Designing an antibody Fv against an Hpt domain-containing protein from Desulfobulbus sp.

Target sequence: MKGQTYRQTIRDHLASAYLLTEEKIDAVLPAFLDTLLAHMLRLEKNLADNDLEQLAKSGHVLKGALLNLGLHELADMAHAIEQCCATPATVPELPQQVSRLRTEIASFTRQAPRRTKQR

Starting Fv: VH: EVQLVESGGGVVQPGRSLRLSCAASGFELRYYHMHWVRQAPGKGPEWVAVIYVSGRFKHSADSVKGRFTISRDNSFNTLYLQMNSLGPEDTAVYYCAREEYLYSEGVLVVFLDFWGQGTLVTVSS VL: QSVLTQPPSVSGAPGQRVTISCTGSSSKIGDGNGFHWYQQLPGRAPKLLIFDNNKRPSGVPDRFSGSKSGTSASLAITGLQTEDEAYYYCQSYLFFFLEVVFGGGTKVTVL

Predicted complex (target, then binder):
Amino acid sequence: MKGQTYRQTIRDHLASAYLLTEEKIDAVLPAFLDTLLAHMLRLEKNLADNDLEQLAKSGHVLKGALLNLGLHELADMAHAIEQCCATPATVPELPQQVSRLRTEIASFTRQAPRRTKQR
Amino acid sequence: EVQLVESGGGVVQPGRSLRLSCAASGFELRYYHMHWVRQAPGKGPEWVAVIYVSGRFKHSADSVKGRFTISRDNSFNTLYLQMNSLGPEDTAVYYCAREEYLYSEGVLVVFLDFWGQGTLVTVSS
Amino acid sequence: QSVLTQPPSVSGAPGQRVTISCTGSSSKIGDGNGFHWYQQLPGRAPKLLIFDNNKRPSGVPDRFSGSKSGTSASLAITGLQTEDEAYYYCQSYLFFFLEVVFGGGTKVTVL
Repeated sequence: MKGQTYRQTIRDHLASAYLLTEEKIDAVLPAFLDTLLAHMLRLEKNLADNDLEQLAKSGHVLKGALLNLGLHELADMAHAIEQCCATPATVPELPQQVSRLRTEIASFTRQAPRRTKQR
Repeated sequence: EVQLVESGGGVVQPGRSLRLSCAASGFELRYYHMHWVRQAPGKGPEWVAVIYVSGRFKHSADSVKGRFTISRDNSFNTLYLQMNSLGPEDTAVYYCAREEYLYSEGVLVVFLDFWGQGTLVTVSS
Repeated sequence: QSVLTQPPSVSGAPGQRVTISCTGSSSKIGDGNGFHWYQQLPGRAPKLLIFDNNKRPSGVPDRFSGSKSGTSASLAITGLQTEDEAYYYCQSYLFFFLEVVFGGGTKVTVL
């Protein structure tokens, strides 16, 4: 799935669910995407620390953020991570589940390099 | 444990510049959005600016927009505030603060779970 | 224009209950906004006291409690003690404005 498709889904959701203008969406969208990145980074940290309680909590936060942006399929992936934390037999699946979600989120939170890179 | 230590405050004349630093310890700055908050004598806190984890998105209060620039150096675990064109209205104790997240009833909830002790900036004519 | 309005002061005798209101502007504060409270002792930085309306960080005694009704919030202190004499600030986050906003603060005086 392409990052542009995810971004358009978010825009459509913000316009219809919150009645935001295109100008307002442009103003807030970078912040919403960077905050989603922050949630993803915390999820990955908690996995690396083997902290299943915090991993489940960060999965729950990420699920809520994705729903709030209208990304239901990705929210289902975050929910599955949360459920894996509560099911000991599925704990070995967590690295792959987190990696798959990271890949999808990275596709639309990390845009092509901008001119600010010339610094 | 978690500590934030501001420095770089002082007395300056109107129109001058200062650069504040905030040294973080007990956590890695790169996982957090970070804030500056100021408090004028006898007043409540006033939010000044935020820098997001990527460092690319920054947002500041209208009262300081165009004059103050927030930045971060994750390799030194340090937050900065460059303050230009200072006026008497900028006289305050400046705190850095760590953002923490919570998702409650479908809404991202944002609060500041740790604050530094602050550094005093006095703009005197 | 204050987005969050608090009374300038409240007072109570030791052992009494005091409450502090925090009233939000309905134009920027929605029903889903969370409210947080900070205690600032004299000469100190603000410290998180209550988050997400009614949650206490570790180490905060249960005589501090918070509540929310619509776009307004309340902090209650029961069993008032002399060390509770401080300024108390409410805070919210304006999600669609990307701003942290504070109330002007309430001084609690212990008589």

The site is mostly helical. In the starting model, VH lies along the target from Pro30 to Lys45 and reaches Val61, Gly64 and Ala65, while VL meets residues from Tyr18 to Phe32. Binder residues always carry a VH or VL label, and unlabelled residues belong to the target. Numbering is sequential along each chain.

Every structure and every effect on binding described here comes from computation, and none has been measured. Each trial starts from the template, the best design so far.

Trial 1. VH Leu108 in CDR-H3 grazes Thr35. VL Phe96 in CDR-L3 rests against Tyr18, Leu20 and Phe32, with a backbone hydrogen bond to Lys24. Would the VH L108D + VL F96E variant bind better or worse than the template?

Prediction: Better, and it becomes the template. VL Glu96 keeps Leu20 and forms a salt bridge with Lys24, VH Asp108 meets Phe32, and VL Phe95 gains Leu20. Pairing an acid with the lysine may help, but this trial cannot separate the substitutions.

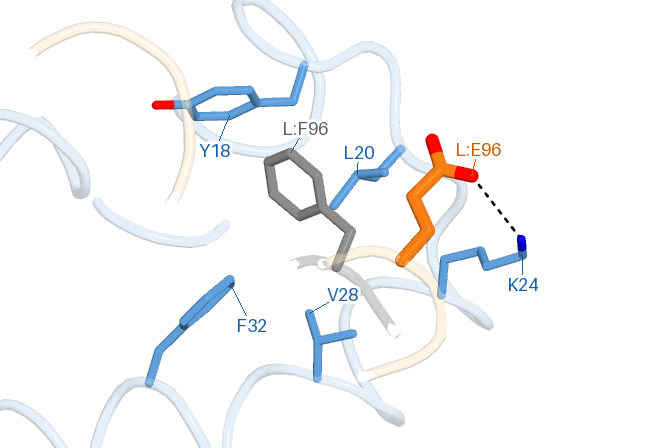
VL F96E, with the old side chain gray, the new one orange, and target Tyr18, Leu20, Lys24, Val28 and Phe32 blue. These views use one predicted model apiece and draw its polar contacts as dashes; the description keeps to bonds found in a majority of the models.

Trial 2. VH Ser54 in CDR-H2 makes both backbone and side-chain hydrogen bonds with Asp34. Does VH S54Y make this Fv a better binder?

Prediction: No, a far worse one. The tyrosine reaches Leu37 and Leu41 but gives up the bonds to Asp34, and VH His33 and VH Val53 also lose touch with that aspartate. A small hydrogen-bonding side chain probably fits here in a way a bulky ring cannot.

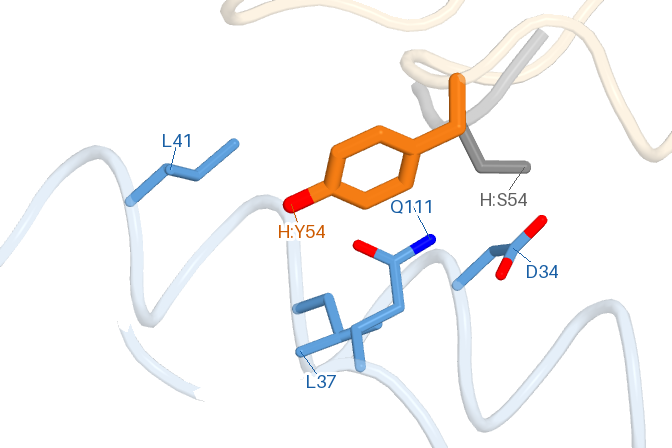
VH S54Y with target Asp34, Leu37, Leu41 and Gln111.

Trial 3. VH Tyr32 in CDR-H1 leans on Arg42, while VH Glu105 in CDR-H3 has no steady partner on the target. Briefly: VH Y32W + VH E105T and binding?

Prediction: No real effect, so the template stays. The tryptophan also lies against Arg42, and the threonine remains unengaged. Either ring seems an adequate surface for the arginine.

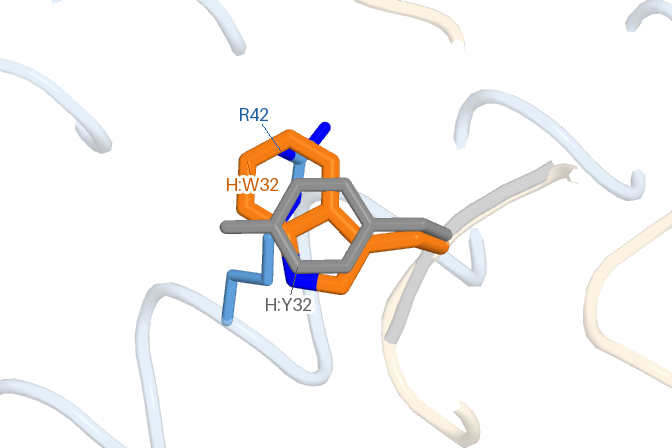
VH Y32W beside target Arg42.

Trial 4. VH Tyr32 contacts Arg42, and VH Tyr103 in CDR-H3 lies over Gly64 and Asn68. Weaker or stronger: the binder with VH Y32E + VH Y103N?

Prediction: Much weaker. VH Glu32 forms a salt bridge with Arg42, but VH Glu100 loses its own, and VH Asn103 keeps only Gly64. One bridge may simply displace another while useful aromatic surface disappears, though neither substitution can be blamed alone.

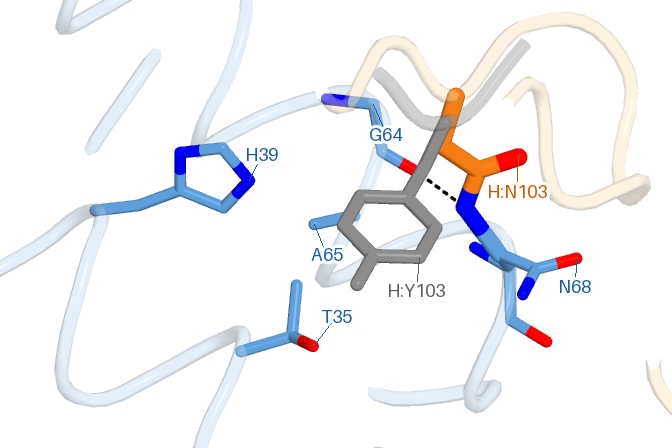
VH Y103N with target Thr35, His39, Gly64, Ala65 and Asn68.

Trial 5. VH Tyr101 in CDR-H3 sits against Val61. Relative to the template, would VH Y101N be expected to raise or lower binding?

Prediction: Raise it, most likely, and the substitution is carried forward. The asparagine settles against His39, and VH Tyr103 takes over the Val61 contact. A compact polar side chain may suit the histidine while leaving room for the nearby ring.

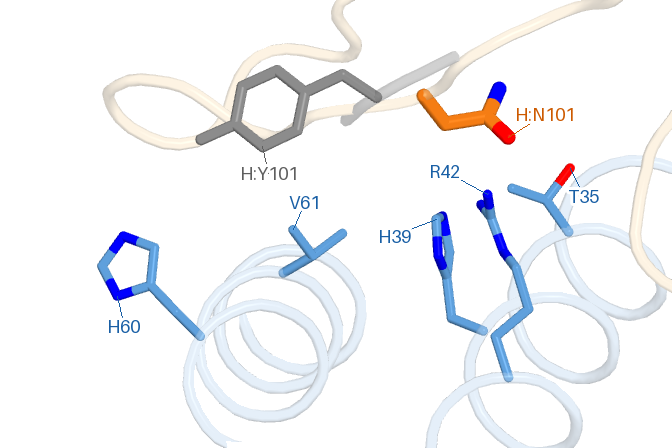
VH Y101N with target Thr35, His39, Arg42, His60 and Val61.

Trial 6. VH Tyr31 in CDR-H1 spans Leu41, Arg42 and Lys45, and VH Gly106 in CDR-H3 makes a backbone hydrogen bond to Tyr18. Suppose VH Y31F + VH G106D were introduced. What would happen to binding?

Prediction: Probably little change at all, and the pair is not kept. Phenylalanine covers the same residues, suggesting that the hydroxyl is dispensable. VH Asp106 loses the Tyr18 bond and only brushes Asn68.

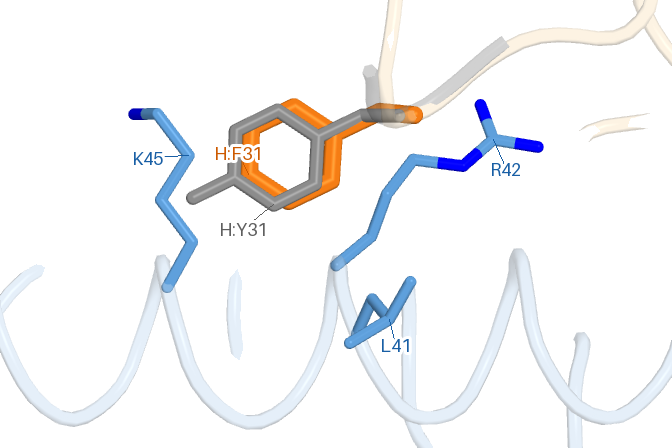
VH Y31F with target Leu41, Arg42 and Lys45.

Trial 7. VH Leu102 in CDR-H3 has only a glancing contact with Val61. Would the VH L102I variant bind better or worse than the template?

Prediction: Neither; about the same, so the template stands. The isoleucine finds no lasting contact, and VH Asp108 loses a hydrogen bond to Asn68. Neither interaction appears to contribute much.

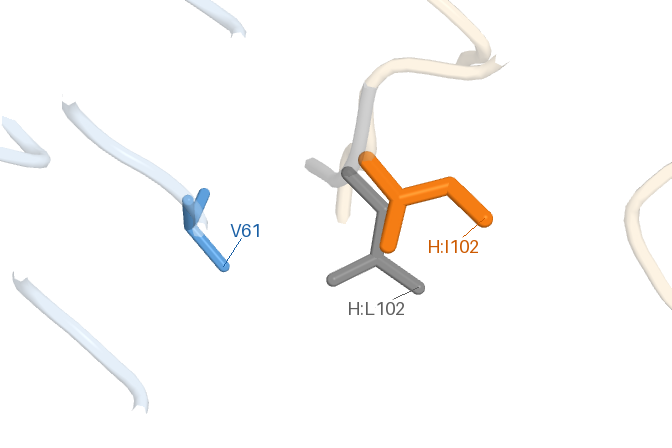
VH L102I near target Val61.

Trial 8. In the template, VH Asn101 touches His39 and VL Glu96 touches Leu20. Does VH N101F + VL E96F make this a better binder?

Prediction: No, a worse one. VH Phe101 spreads across Thr35, Ala38, His39 and Arg42, and VL Phe96 recovers its starting contacts. However, VH His33 and VH Val53 lose Asp34, and VH Tyr103 loses Ala65. One or both rings may gain their contacts at the expense of the fit elsewhere.

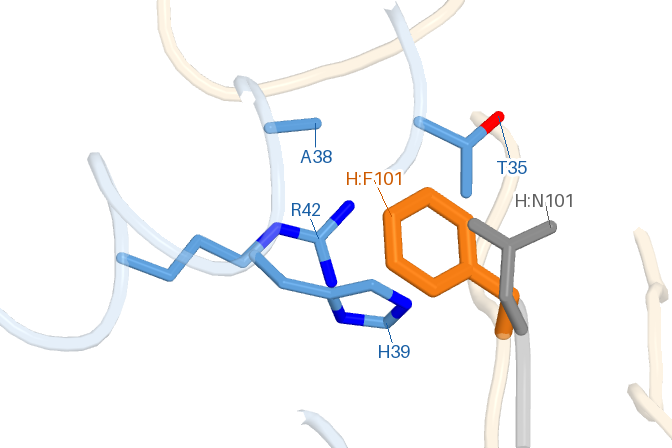
VH N101F with target Thr35, Ala38, His39 and Arg42.

Trial 9. VH Arg56 in CDR-H2 just reaches Gln111, and VH Gly106 has its backbone bond to Tyr18. Briefly: VH R56F + VH G106T and binding?

Prediction: The pair impairs it. The phenylalanine has no steady partner, and the threonine trades Tyr18 for Asn68. Despite some new contacts nearby, VH Glu100 loses its salt bridge to Arg42 and VH Tyr103 leaves Val61 and Gly64. Replacing a flexible glycine may reshape CDR-H3, but the arginine's removal could also matter.

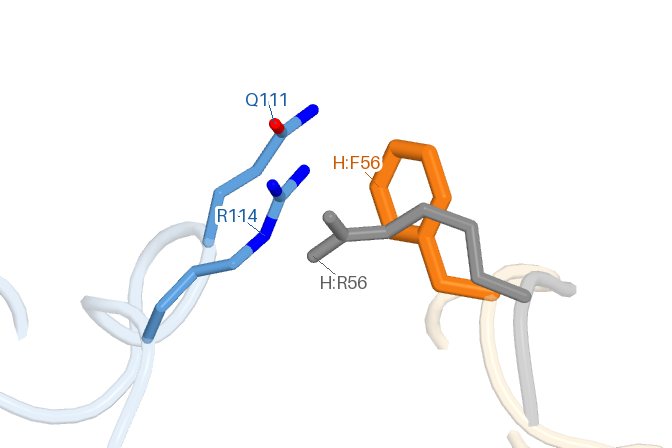
VH R56F with target Gln111 and Arg114.

Trial 10. VH Tyr31 lies across Leu41, Arg42 and Lys45, while VH Arg56 skims Gln111. Weaker or stronger: the binder with VH Y31N + VH R56A?

Prediction: Far weaker. The asparagine makes only faint contact with the tyrosine's former partners, and the alanine has no steady contact. A new contact between VH Glu28 and Lys45 does not make up the loss. The missing ring is a plausible cause, though it is not tested alone here.

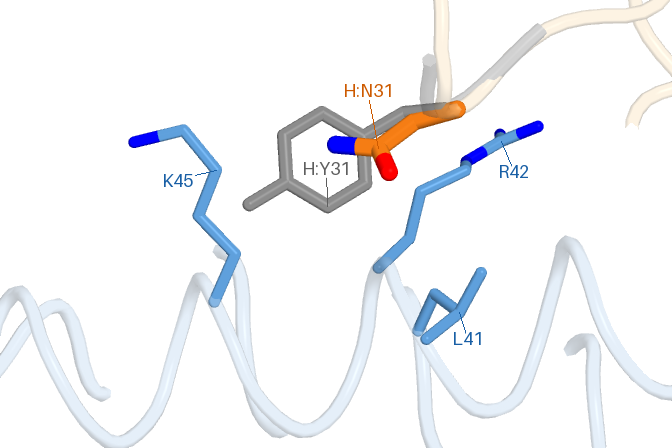
VH Y31N with target Leu41, Arg42 and Lys45.

Trial 11. VH Asp108 hydrogen-bonds to Asn68 in the template. Would the reversion VH D108L be expected to raise or lower binding?

Prediction: Neither; it would likely leave binding unchanged, and the aspartate stays. The leucine rests on Phe32 instead of bonding to Asn68. Since either residue serves, VL F96E probably supplies the gain in trial 1, although the template has changed in between.

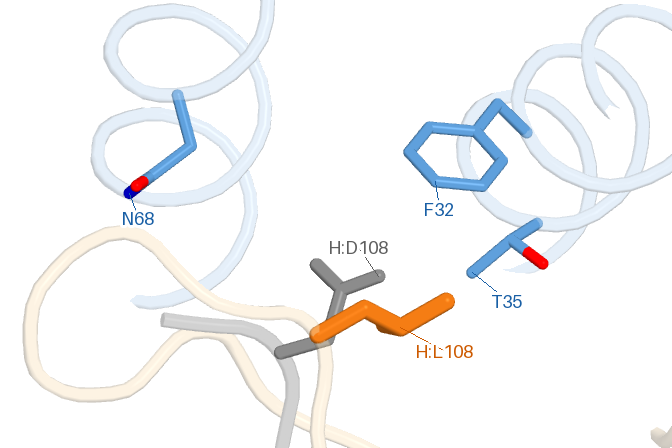
VH D108L with target Phe32, Thr35 and Asn68.

Trial 12. VH Tyr31 contacts Leu41 and the positively charged Arg42 and Lys45. Suppose VH Y31D were introduced. What would happen to binding?

Prediction: It would probably weaken sharply. The aspartate scarcely reaches Ala38, Arg42 and Lys45, and forms no salt bridge. Together with the phenylalanine and asparagine variants, this suggests that the patch favors a broad ring against the leucine and the long hydrocarbon stems of arginine and lysine.

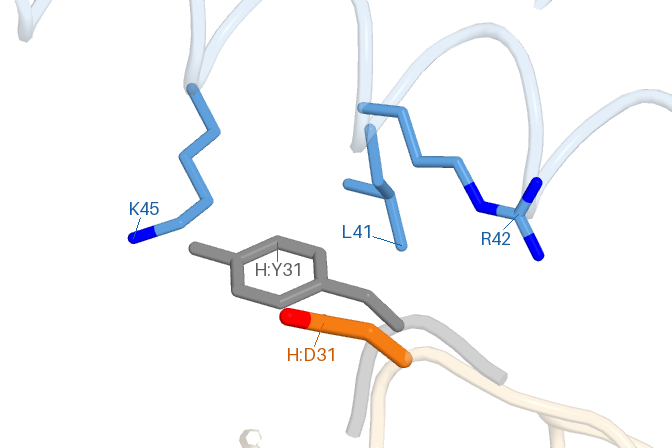
VH Y31D with target Leu41, Arg42 and Lys45.

Trial 13. VH Tyr52 in CDR-H2 covers Ala31 and Asp34, and VL Phe95 in CDR-L3 meets Tyr18 and Leu20. Would the VH Y52V + VL F95Y variant bind better or worse than the template?

Prediction: Worse. VH Val52 keeps only Asp34, VL Tyr95 keeps only Tyr18, and VH Phe57 comes away from Pro30. Thinner nonpolar contact is the likely reason, with each substitution's share unknown.

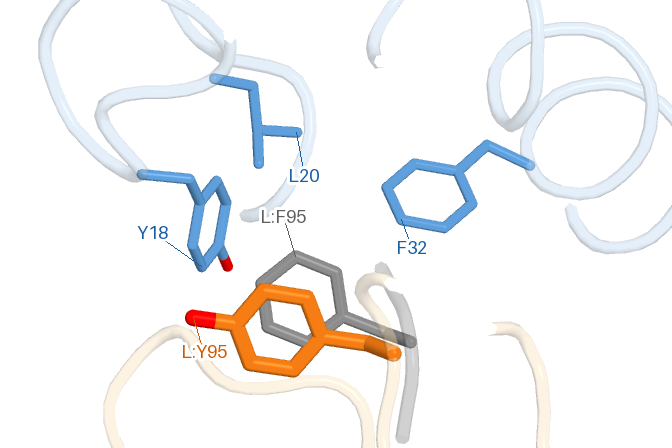
VL F95Y with target Tyr18, Leu20 and Phe32.

Trial 14. VH Tyr32 rests against Arg42. Does VH Y32R make this a better binder?

Prediction: No, it's no different, and the tyrosine stays. The new arginine puts a like charge near Arg42. VH Ser54 loses its backbone bond to Asp34, while VH Asn101 gains one to His39. The contacts do not clearly explain why the repulsion is tolerated.

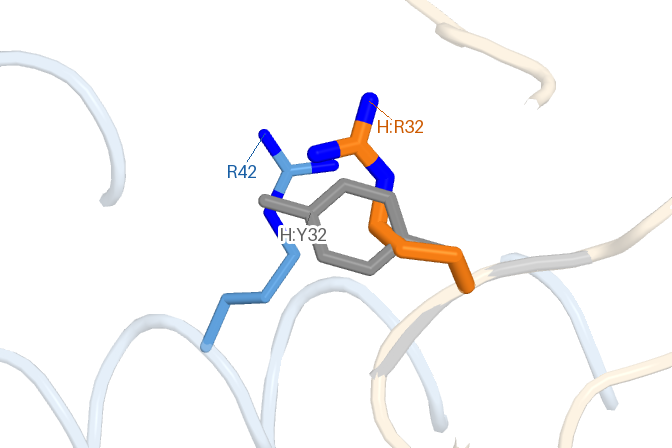
VH Y32R beside target Arg42.

Trial 15. In CDR-H3, VH Val107 grazes Asn68 and VH Phe111 has no steady target contact. Briefly: VH V107F + VH F111Y and binding?

Prediction: The pair improves it, giving a new template. VH Phe107 nestles among Leu14, Tyr18, Phe32, Asn68 and Leu69, while VH Tyr111 stays unengaged. VH Tyr103 shifts its packing from Val61, Gly64 and Asn68 to Phe32 and Thr35, and hydrogen-bonds to the threonine. Filling a largely hydrophobic patch is the likeliest explanation, though an indirect effect of VH F111Y cannot be excluded.

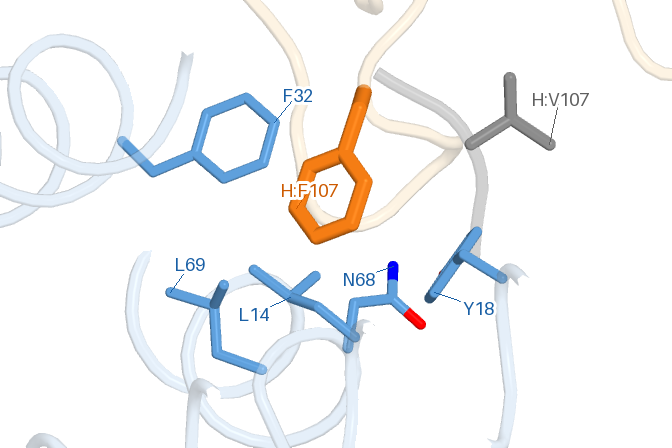
VH V107F, with the old binder laid onto the new pose, among target Leu14, Tyr18, Phe32, Asn68 and Leu69.

The best design overall is that of trial 15. It carries VH Y101N + VH V107F + VH L108D + VH F111Y + VL F96E, is predicted to bind far better than the starting Fv, and has a confidently modelled interface.

Final Fv: VH: EVQLVESGGGVVQPGRSLRLSCAASGFELRYYHMHWVRQAPGKGPEWVAVIYVSGRFKHSADSVKGRFTISRDNSFNTLYLQMNSLGPEDTAVYYCAREENLYSEGFDVVYLDFWGQGTLVTVSS VL: QSVLTQPPSVSGAPGQRVTISCTGSSSKIGDGNGFHWYQQLPGRAPKLLIFDNNKRPSGVPDRFSGSKSGTSASLAITGLQTEDEAYYYCQSYLFEFLEVVFGGGTKVTVL

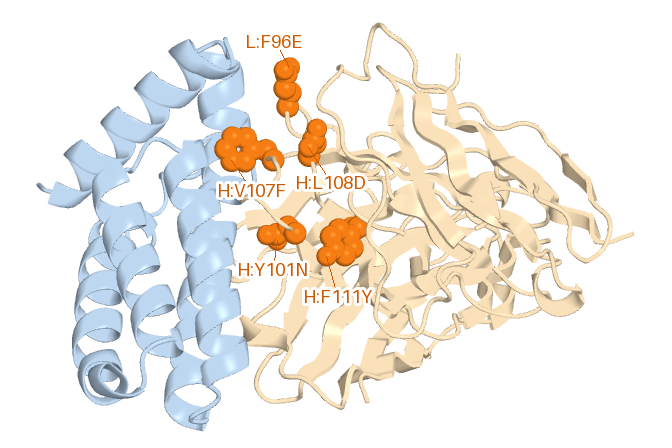
The final complex, with the target pale blue, the binder pale orange, and side chains that differ from the start as orange spheres.

What does this target want from a binder? The predictions favor an aromatic ring at VH 31, across Leu41, Arg42 and Lys45, and small polar side chains at VH 54 and VH 101, where serine and asparagine hydrogen-bond to Asp34 and His39 respectively. On the less direct evidence of paired substitutions, they also favor VH Phe107 in the patch around Tyr18 and Phe32, VL Glu96 near Leu20 and Lys24, tyrosines at VH 52 and VH 103, and an intact salt bridge from VH Glu100 to Arg42.

They disfavor a bulky ring at VH 54 and short polar or acidic residues at VH 31, and lean against rings at VH 101. VH 32, VH 102 and VH 108 tolerate some variation without gain. A new contact or charge pair is no guarantee of better predicted binding, especially when existing contacts with Asp34 or Arg42 are lost along the way.